The target is a four helix bundle protein from the Terrabacteria group.

Target sequence: MGKRGFEDLDCYKLALQVLREAYKLAERLPEHEKYGLASQLRRAATGVVLNIAEGYGRYHYLDSLRFYYMARGSLSEALSCFIACQTVGYNSEADLDRQRELAHRALQSLNGYIRYVRKQRQGQELFGNRPLRESDILYEFTDPESTSPEFTDPGRPR

Starting binder sequence: GEEARRAARELIEELDRLIPILTSLDEFQAPFDQLMAALDVMEEDTDQQELGSPAWDEVNEIIIRLVDLLMEYEKKIEEAEAQ

This is the structural model for those sequences.
Amino acid sequence: MGKRGFEDLDCYKLALQVLREAYKLAERLPEHEKYGLASQLRRAATGVVLNIAEGYGRYHYLDSLRFYYMARGSLSEALSCFIACQTVGYNSEADLDRQRELAHRALQSLNGYIRYVRKQRQGQELFGNRPLRESDILYEFTDPESTSPEFTDPGRPR
Amino acid sequence: GEEARRAARELIEELDRLIPILTSLDEFQAPFDQLMAALDVMEEDTDQQELGSPAWDEVNEIIIRLVDLLMEYEKKIEEAEAQ
């Protein structure tokens, strides 16, 4: 029940709802859209689901983030397809309002999970076996240039 | 939209901590400049903060490219250390 891993993620559950909406709409599209909007809508919604699952299974922090950002891109594409369908009359404005709200909830949940992953992984090294920030940057308090990350802190353009 | 801007800024802050390496690599400079320009568009136009907008999509794609470049850089370091 609570031991399915990525299936327990709120963002994954919401992505499945996006997938369901996309397939229901695609099934109603005319035959000439079979390889057009129907195909694009199914691929985009499937991409959200699969990229979340793939990112969850990655050991390396950057690998995971890459897939989660790809899931965000798929979600944007799915919403664009919902908008295109409404624009040409395949679904109503009320349908689009529901689909947009669902996409927004999925995005908020996915962004929350991305933040969680970033916070957890920042303390455990960025590049798996060897910390990039400590050894590969060769940075110390006495590092000659004032190019340390702390020096370029967000205090720039306030 | 506001969450997209926050995620991008958090990634930029993380990349800034790596700036001594990133500023020496031409392949990072152009995407980083493009990201800052897209974020400026978002700050000036709230419609460009929405999921599906051109600026939102551009920011997300640039973040993916930066992540890919960091992974490629990590691999080059690992290969150099193995020799």
């Amino acid at each position: 029940m609570g031991k399915r891993g990525f299936e327990d993620l709120d963002c994954y559950k919401l992505a499945l709802q996006v997938l369901r909406e996309a397939y229901k709409l695609a099934e109603r599209l005319p035959e000439h859209e079979k390889y057009g909007l129907a195909s694009q809508l199914r691929r985009a919604a499937t991409g959200v689901v699969l990229n979340i699952a793939e990112g969850y299974g990655r050991y390396h922090y950057l690998d995971s983030l890459r897939f989660y950002y790809m899931a965000r891109g798929s979600l944007s594409e799915a919403l664009s397809c919902f908008i295109a369908c409404q624009t040409v009359g395949y679904n109503s404005e009320a349908d689009l309002d529901r689909q947009r709200e669902l996409a927004h909830r999925a995005l908020q949940s996915l962004n929350g999970y991305i933040r969680y992953v970033r916070k957890q992984r920042q303390g455990q090294e960025l590049f798996g076996n060897r910390p990039l920030r400590e050894s590969d940057i060769l940075y110390e308090f006495t590092d000659p240039e004032s190019t340390s990350p702390e020096f370029t802190d967000p205090g720039r353009p306030r | 939209g506001e969450e997209a801007r926050r995620a991008a800024r958090e990634l930029i802050e993380e990349l800034d901590r790596l700036i001594p390496i990133l500023t020496s690599l031409d392949e990072f400079q152009a995407p980083f400049d493009q990201l800052m320009a897209a974020l400026d568009v978002m700050e000036e136009d709230t419609d460009q903060q929405e999921l599906g907008s051109p600026a939102w999509d551009e920011v997300n794609e640039i973040i993916i490219r930066l992540v890919d470049l960091l992974m490629e850089y990590e691999k080059k370091i690992e290969e150099a250390e193995a020799q």

Every structure and outcome here is computed, so the effect of each edit is a prediction, not a measurement.

## Trial 1: E14R and I63M

In the binder's first helix, E14 forms a salt bridge with target R118, while I63 in the third helix packs against target Y69. What happens with E14R and I63M?

Prediction: The variant comes out far behind, and the model cannot place it confidently. Arginine may repel R118, or flexible methionine may fit Y69 less well than isoleucine.

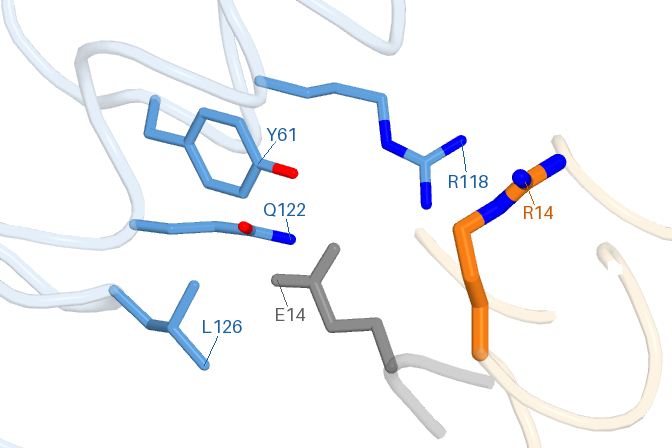
E14R overlaid on the parent's pose near target R118 and Q122, with the old side chain gray, the new one orange and target residues blue. Throughout, dashed lines are the polar contacts of just the one model drawn; only those that persist from model to model count as bonds in the text.

## Trial 2: N60T and I64L

Binder N60, in the third helix, hydrogen-bonds to the target's Y69 backbone and R72. One turn along, I64 rests on target Y69 and M70. How do N60T and I64L fare?

Prediction: They are predicted to be very harmful, leaving no reliable pose. Threonine may be too short for asparagine's bonds, and leucine branches differently from isoleucine.

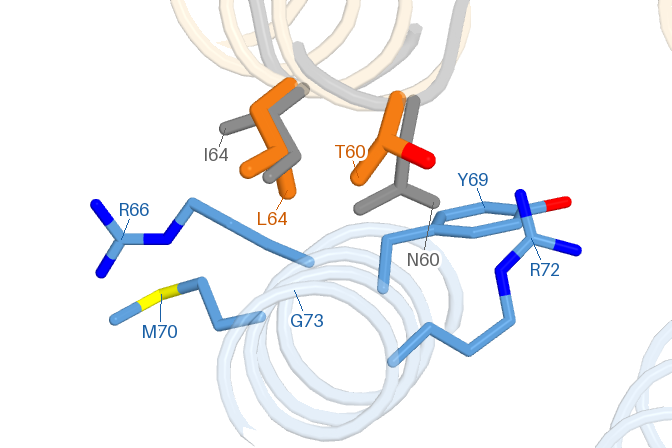
N60T and I64L overlaid on the parent's pose, beside target Y69, M70 and R72.

## Trial 3: V67E and E81R

Binder V67 sits against target L62 and R66, while E81, near the end of the same helix, has no steady contact. What do V67E and E81R do?

Prediction: The variant is much less likely to bind, by the model, and its placement is uncertain. V67E is the likelier cause, since it puts a charge against a hydrophobic leucine.

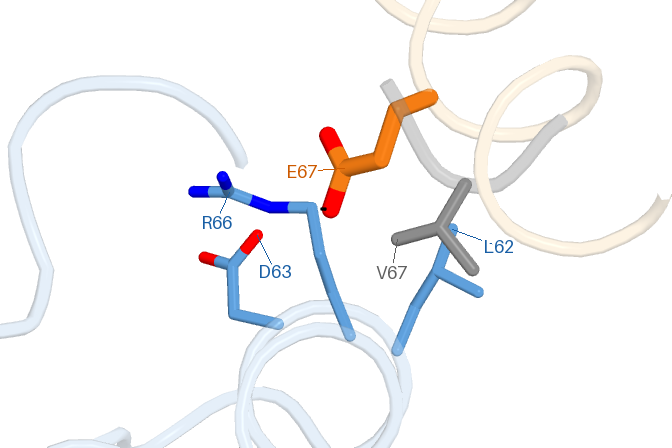
V67E with target L62, D63 and R66.

## Trial 4: E13L and E14K

Binder E13 has no lasting contact, and its neighbor E14 pairs with target R118. What follows from E13L and E14K?

Prediction: The pair falls far behind, without a dependable pose. As in trial 1, a positive charge replaces R118's partner, a plausible cause, though neither substitution is tested alone.

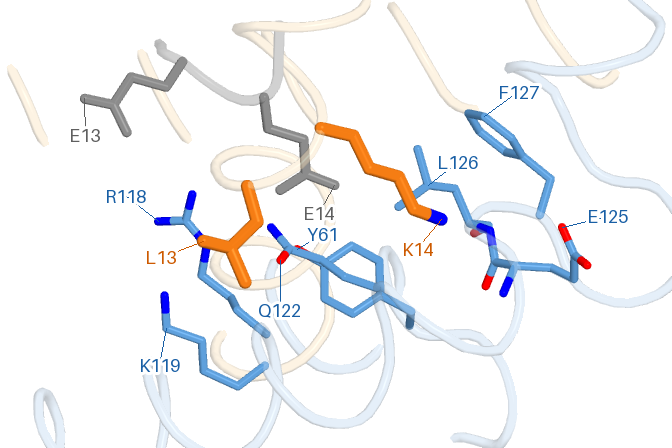
E13L and E14K overlaid on the parent's pose, near target R118, K119 and Q122.

## Trial 5: E10R and L51M

Binder E10 only grazes target R115. L51, in the loop before the third helix, nestles among target S76, L79, A103 and L107. How does the binder take E10R and L51M?

Prediction: The edits are predicted to do serious harm, and no convincing complex emerges. The pocket may prefer leucine's branched shape, or the new arginine may repel R115.

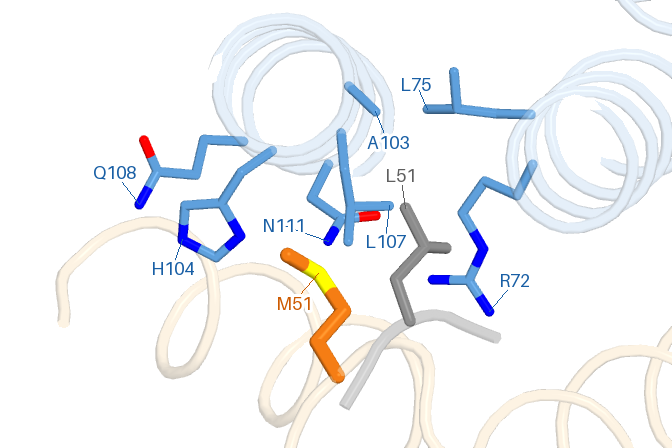
L51M overlaid on the parent's pose, among target L75, A103 and L107.

## Trial 6: A7E and E74Q

Binder A7, in the first helix, makes no steady contact, and E74, in the third, leans on target F127. What comes of A7E and E74Q?

Prediction: This variant comes out ahead and becomes the parent, carrying both edits forward. The pose shifts, and E7 forms a salt bridge with target R72 while hydrogen-bonding and packing with target N111. Q74 still touches F127. The gain could come from the new polar contacts, from removing a charge beside an aromatic ring, or both.

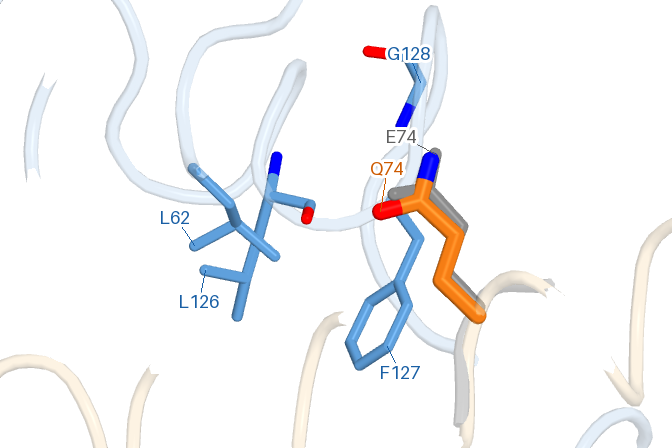
E74Q near target L62 and F127, with the old binder overlaid on the new pose.

## Trial 7: G52H and I64F

The backbone of binder G52, in the loop, hydrogen-bonds to target S76, and I64 lies on target Y69 and M70. What is the effect of G52H and I64F?

Prediction: Binding becomes far less likely, by the model, with no trustworthy pose. Histidine may distort a loop that relies on glycine's flexibility, and phenylalanine may not match the space isoleucine fills.

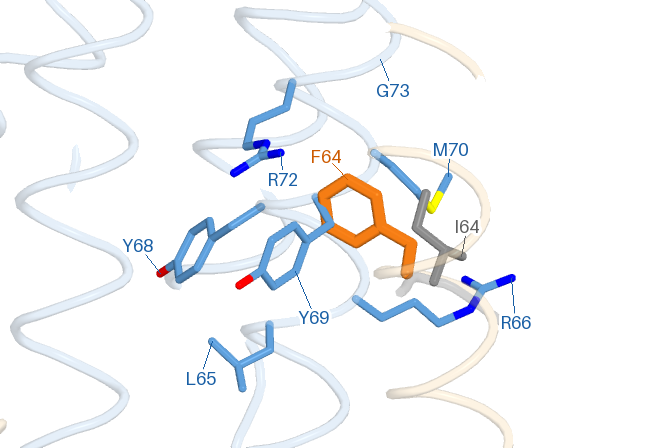
I64F overlaid on the parent's pose, by target R66, Y69 and M70.

## Trial 8: L11V and N60R

Binder L11, in the first helix, packs against target R118, and N60 bonds to target Y69 and R72. Where do L11V and N60R leave the design?

Prediction: It lands far behind the parent and cannot be docked with confidence. Arginine probably disrupts asparagine's short-range bonds and brings like charges together at R72, while valine may fall short of R118.

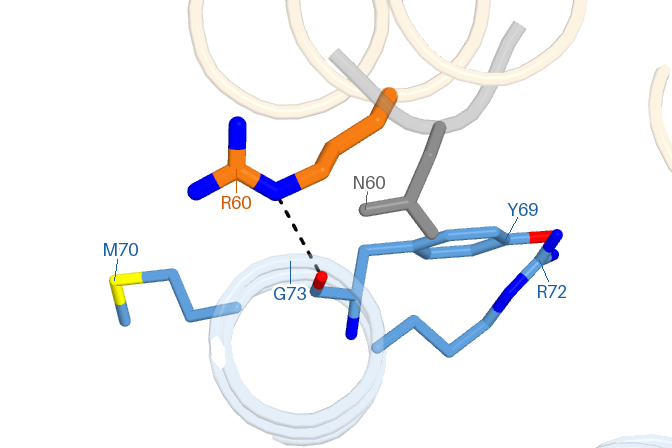
N60R with target Y69, M70 and R72.

## Trial 9: S24T and N60Q

Binder S24 lies in a loop with no regular target contact, while N60 holds its bonds to target Y69 and R72. What about S24T and N60Q?

Prediction: The combination is predicted to be very harmful, and the pose is unresolved. Glutamine keeps the amide but adds a carbon, so the bonds may depend on asparagine's exact reach.

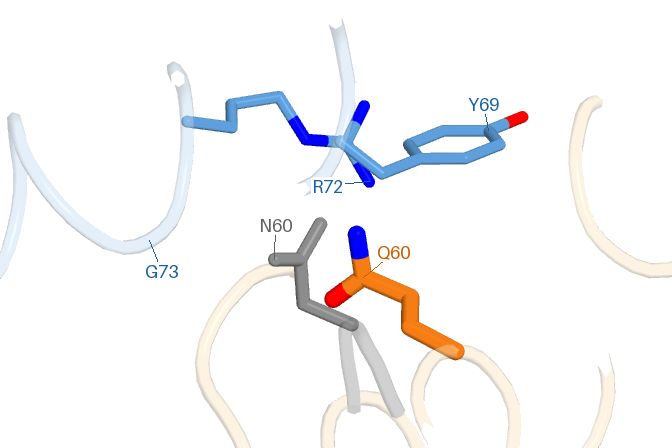
N60Q with target Y69, R72 and G73.

## Trial 10: L70M and M71A

In the binder's third helix, L70 brushes target L62 and F127, and M71 packs against target L62 and D63. How do L70M and M71A compare with the parent?

Prediction: They come out far behind, with no settled placement. Alanine removes most of a contacting side chain, and methionine reshapes its neighbor, so either could disturb packing around L62.

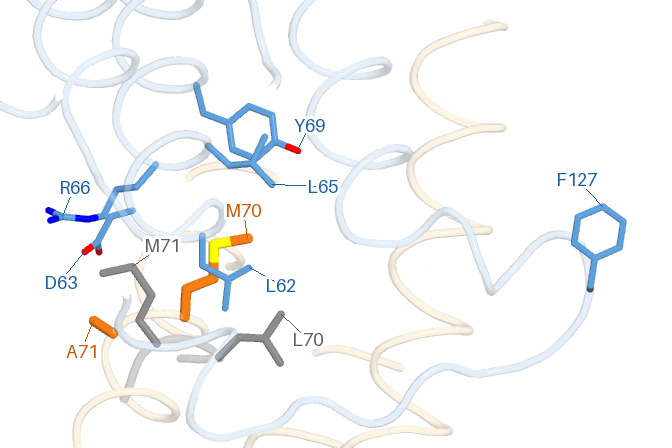
L70M and M71A with target L62, D63 and F127.

## Trial 11: S24T and M71A

Binder S24 has no steady partner, and M71 touches target L62 and D63. What happens when S24T accompanies M71A?

Prediction: The pair is predicted to be harmless, about level with the parent, which stays. In a shifted pose, T24 still has no steady partner, A71 keeps L62 but loses D63, and binder Q74 leaves target F127. Tolerance of these edits points to N60Q in trial 9 and L70M in trial 10 as the likely problems, though L70's light contacts do not explain so large a loss.

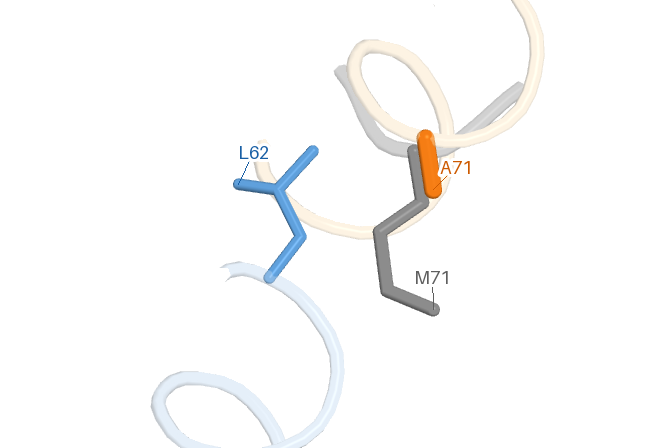
M71A beside target L62, with the old binder overlaid on the new pose.

## Trial 12: L51S and D68Y

Binder L51 fills a pocket of target L75, S76, L79, A103 and L107. D68, in the third helix, packs and forms a salt bridge with target R66. What do L51S and D68Y bring?

Prediction: By the model, this variant is much less likely to bind and has no clear pose. Small, polar serine would leave the pocket underfilled, and tyrosine gives up the charge pairing.

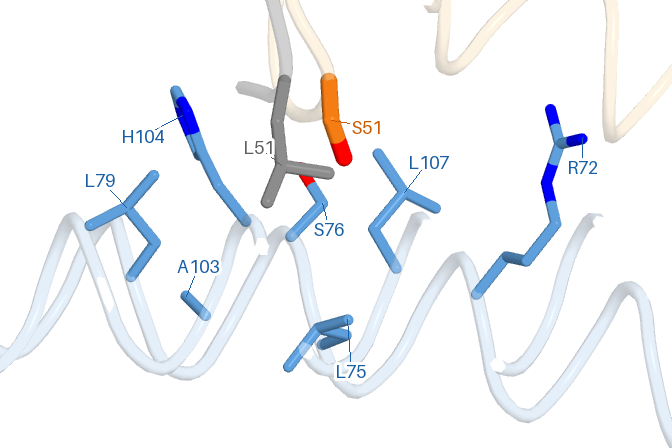
L51S overlaid on the parent's pose, among target L75, L79, A103 and L107.

## Trial 13: I64A and L70I

Binder I64 covers target Y69 and M70, while L70 lightly touches target L62 and F127. How do I64A and L70I turn out?

Prediction: The predicted harm is large, and the binder finds no reliable position. Losses now accompany leucine, phenylalanine and alanine at 64, suggesting that isoleucine's shape matters, but L70I could also be responsible here.

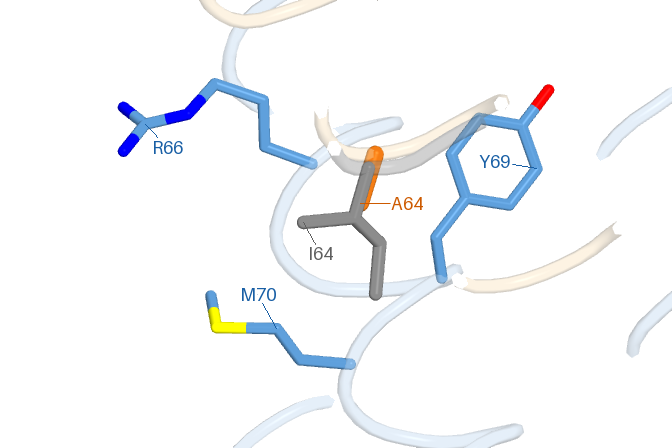
I64A with target R66, Y69 and M70.

## Trial 14: V67D and E81I

Binder V67 packs against target L62 and R66, and in this parent E81 forms a salt bridge with target R130. What results from V67D and E81I?

Prediction: The variant trails the parent badly, its pose uncertain. As in trial 3, an acid seems ill suited to valine's packing role, even beside R66. Isoleucine also forfeits the bridge to R130.

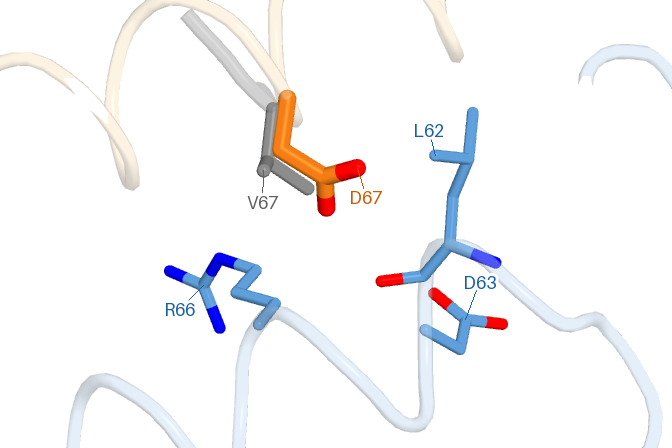
V67D overlaid on the parent's pose, near target L62, D63 and R66.

## Trial 15: T46N and E81R

Binder T46, in the second helix, has no steady contact, and E81 pairs with target R130. What happens with T46N and E81R?

Prediction: The variant comes out far ahead, and both edits are kept. N46 hydrogen-bonds to target R72, and R81 forms a salt bridge with target E125. The pose shifts, bringing binder F32 onto target L62 and binder L39 and D40 onto target R118, D40 through a salt bridge. Binder E3, V67 and Y73 lose their contacts with target Q108, L62 and F127, respectively.

Recruiting the second helix may explain the gain, though neither edit can claim it alone. E81R's presence here also strengthens the case against V67E in trial 3, albeit on a different parent.

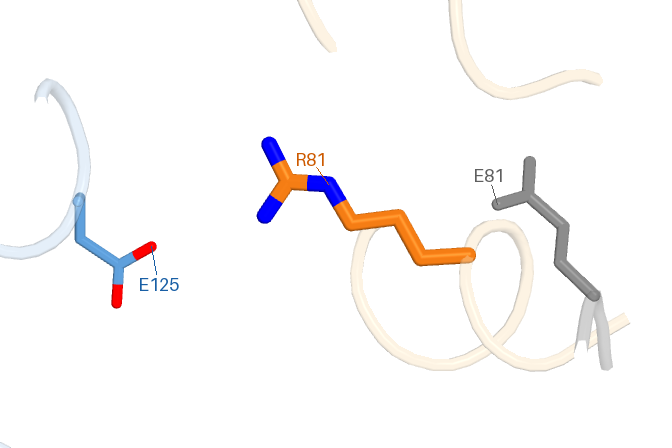
E81R with target E125, with the old binder overlaid on the new pose.

## What the target wants from a binder

The best design comes from trial 15 and carries A7E, T46N, E74Q and E81R. It is far ahead of the start in the prediction, with a confidently modelled interface.

Final binder sequence: GEEARREARELIEELDRLIPILTSLDEFQAPFDQLMAALDVMEEDNDQQELGSPAWDEVNEIIIRLVDLLMEYQKKIEEARAQ

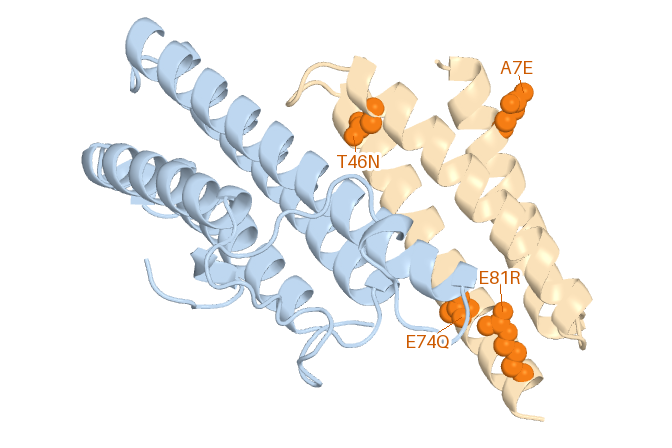
The final complex, with the target pale blue, the binder pale orange and side chains that differ from the start as orange spheres.

The predictions favor keeping the binder's central loop and third helix intact. That means leucine at 51 in the target's L75, L79, A103 and L107 pocket, G52 and D57 bonding to target S76, and W56 against target R72 and L107. Asparagine at 60 suits target Y69 and R72, while branched hydrophobic residues at 63, 64 and 67 cover the patch around target Y69. Leucine is favored at 70, against target L62, whereas 71 tolerates alanine.

Around that core, the predictions favor complementary polar partners: binder D68 for target R66, D40 and E43 for target R118, N46 for target R72, E50 for target R100, and R81 for target E125.

They disfavor acids at binder position 67, positive charges facing target arginines, and even conservative swaps at 51, 60, 64 and 70. Because every edit comes paired with another, these preferences remain inferences. Both predicted gains give a previously unengaged binder position a polar side chain that reaches target R72, while leaving the core residues unchanged.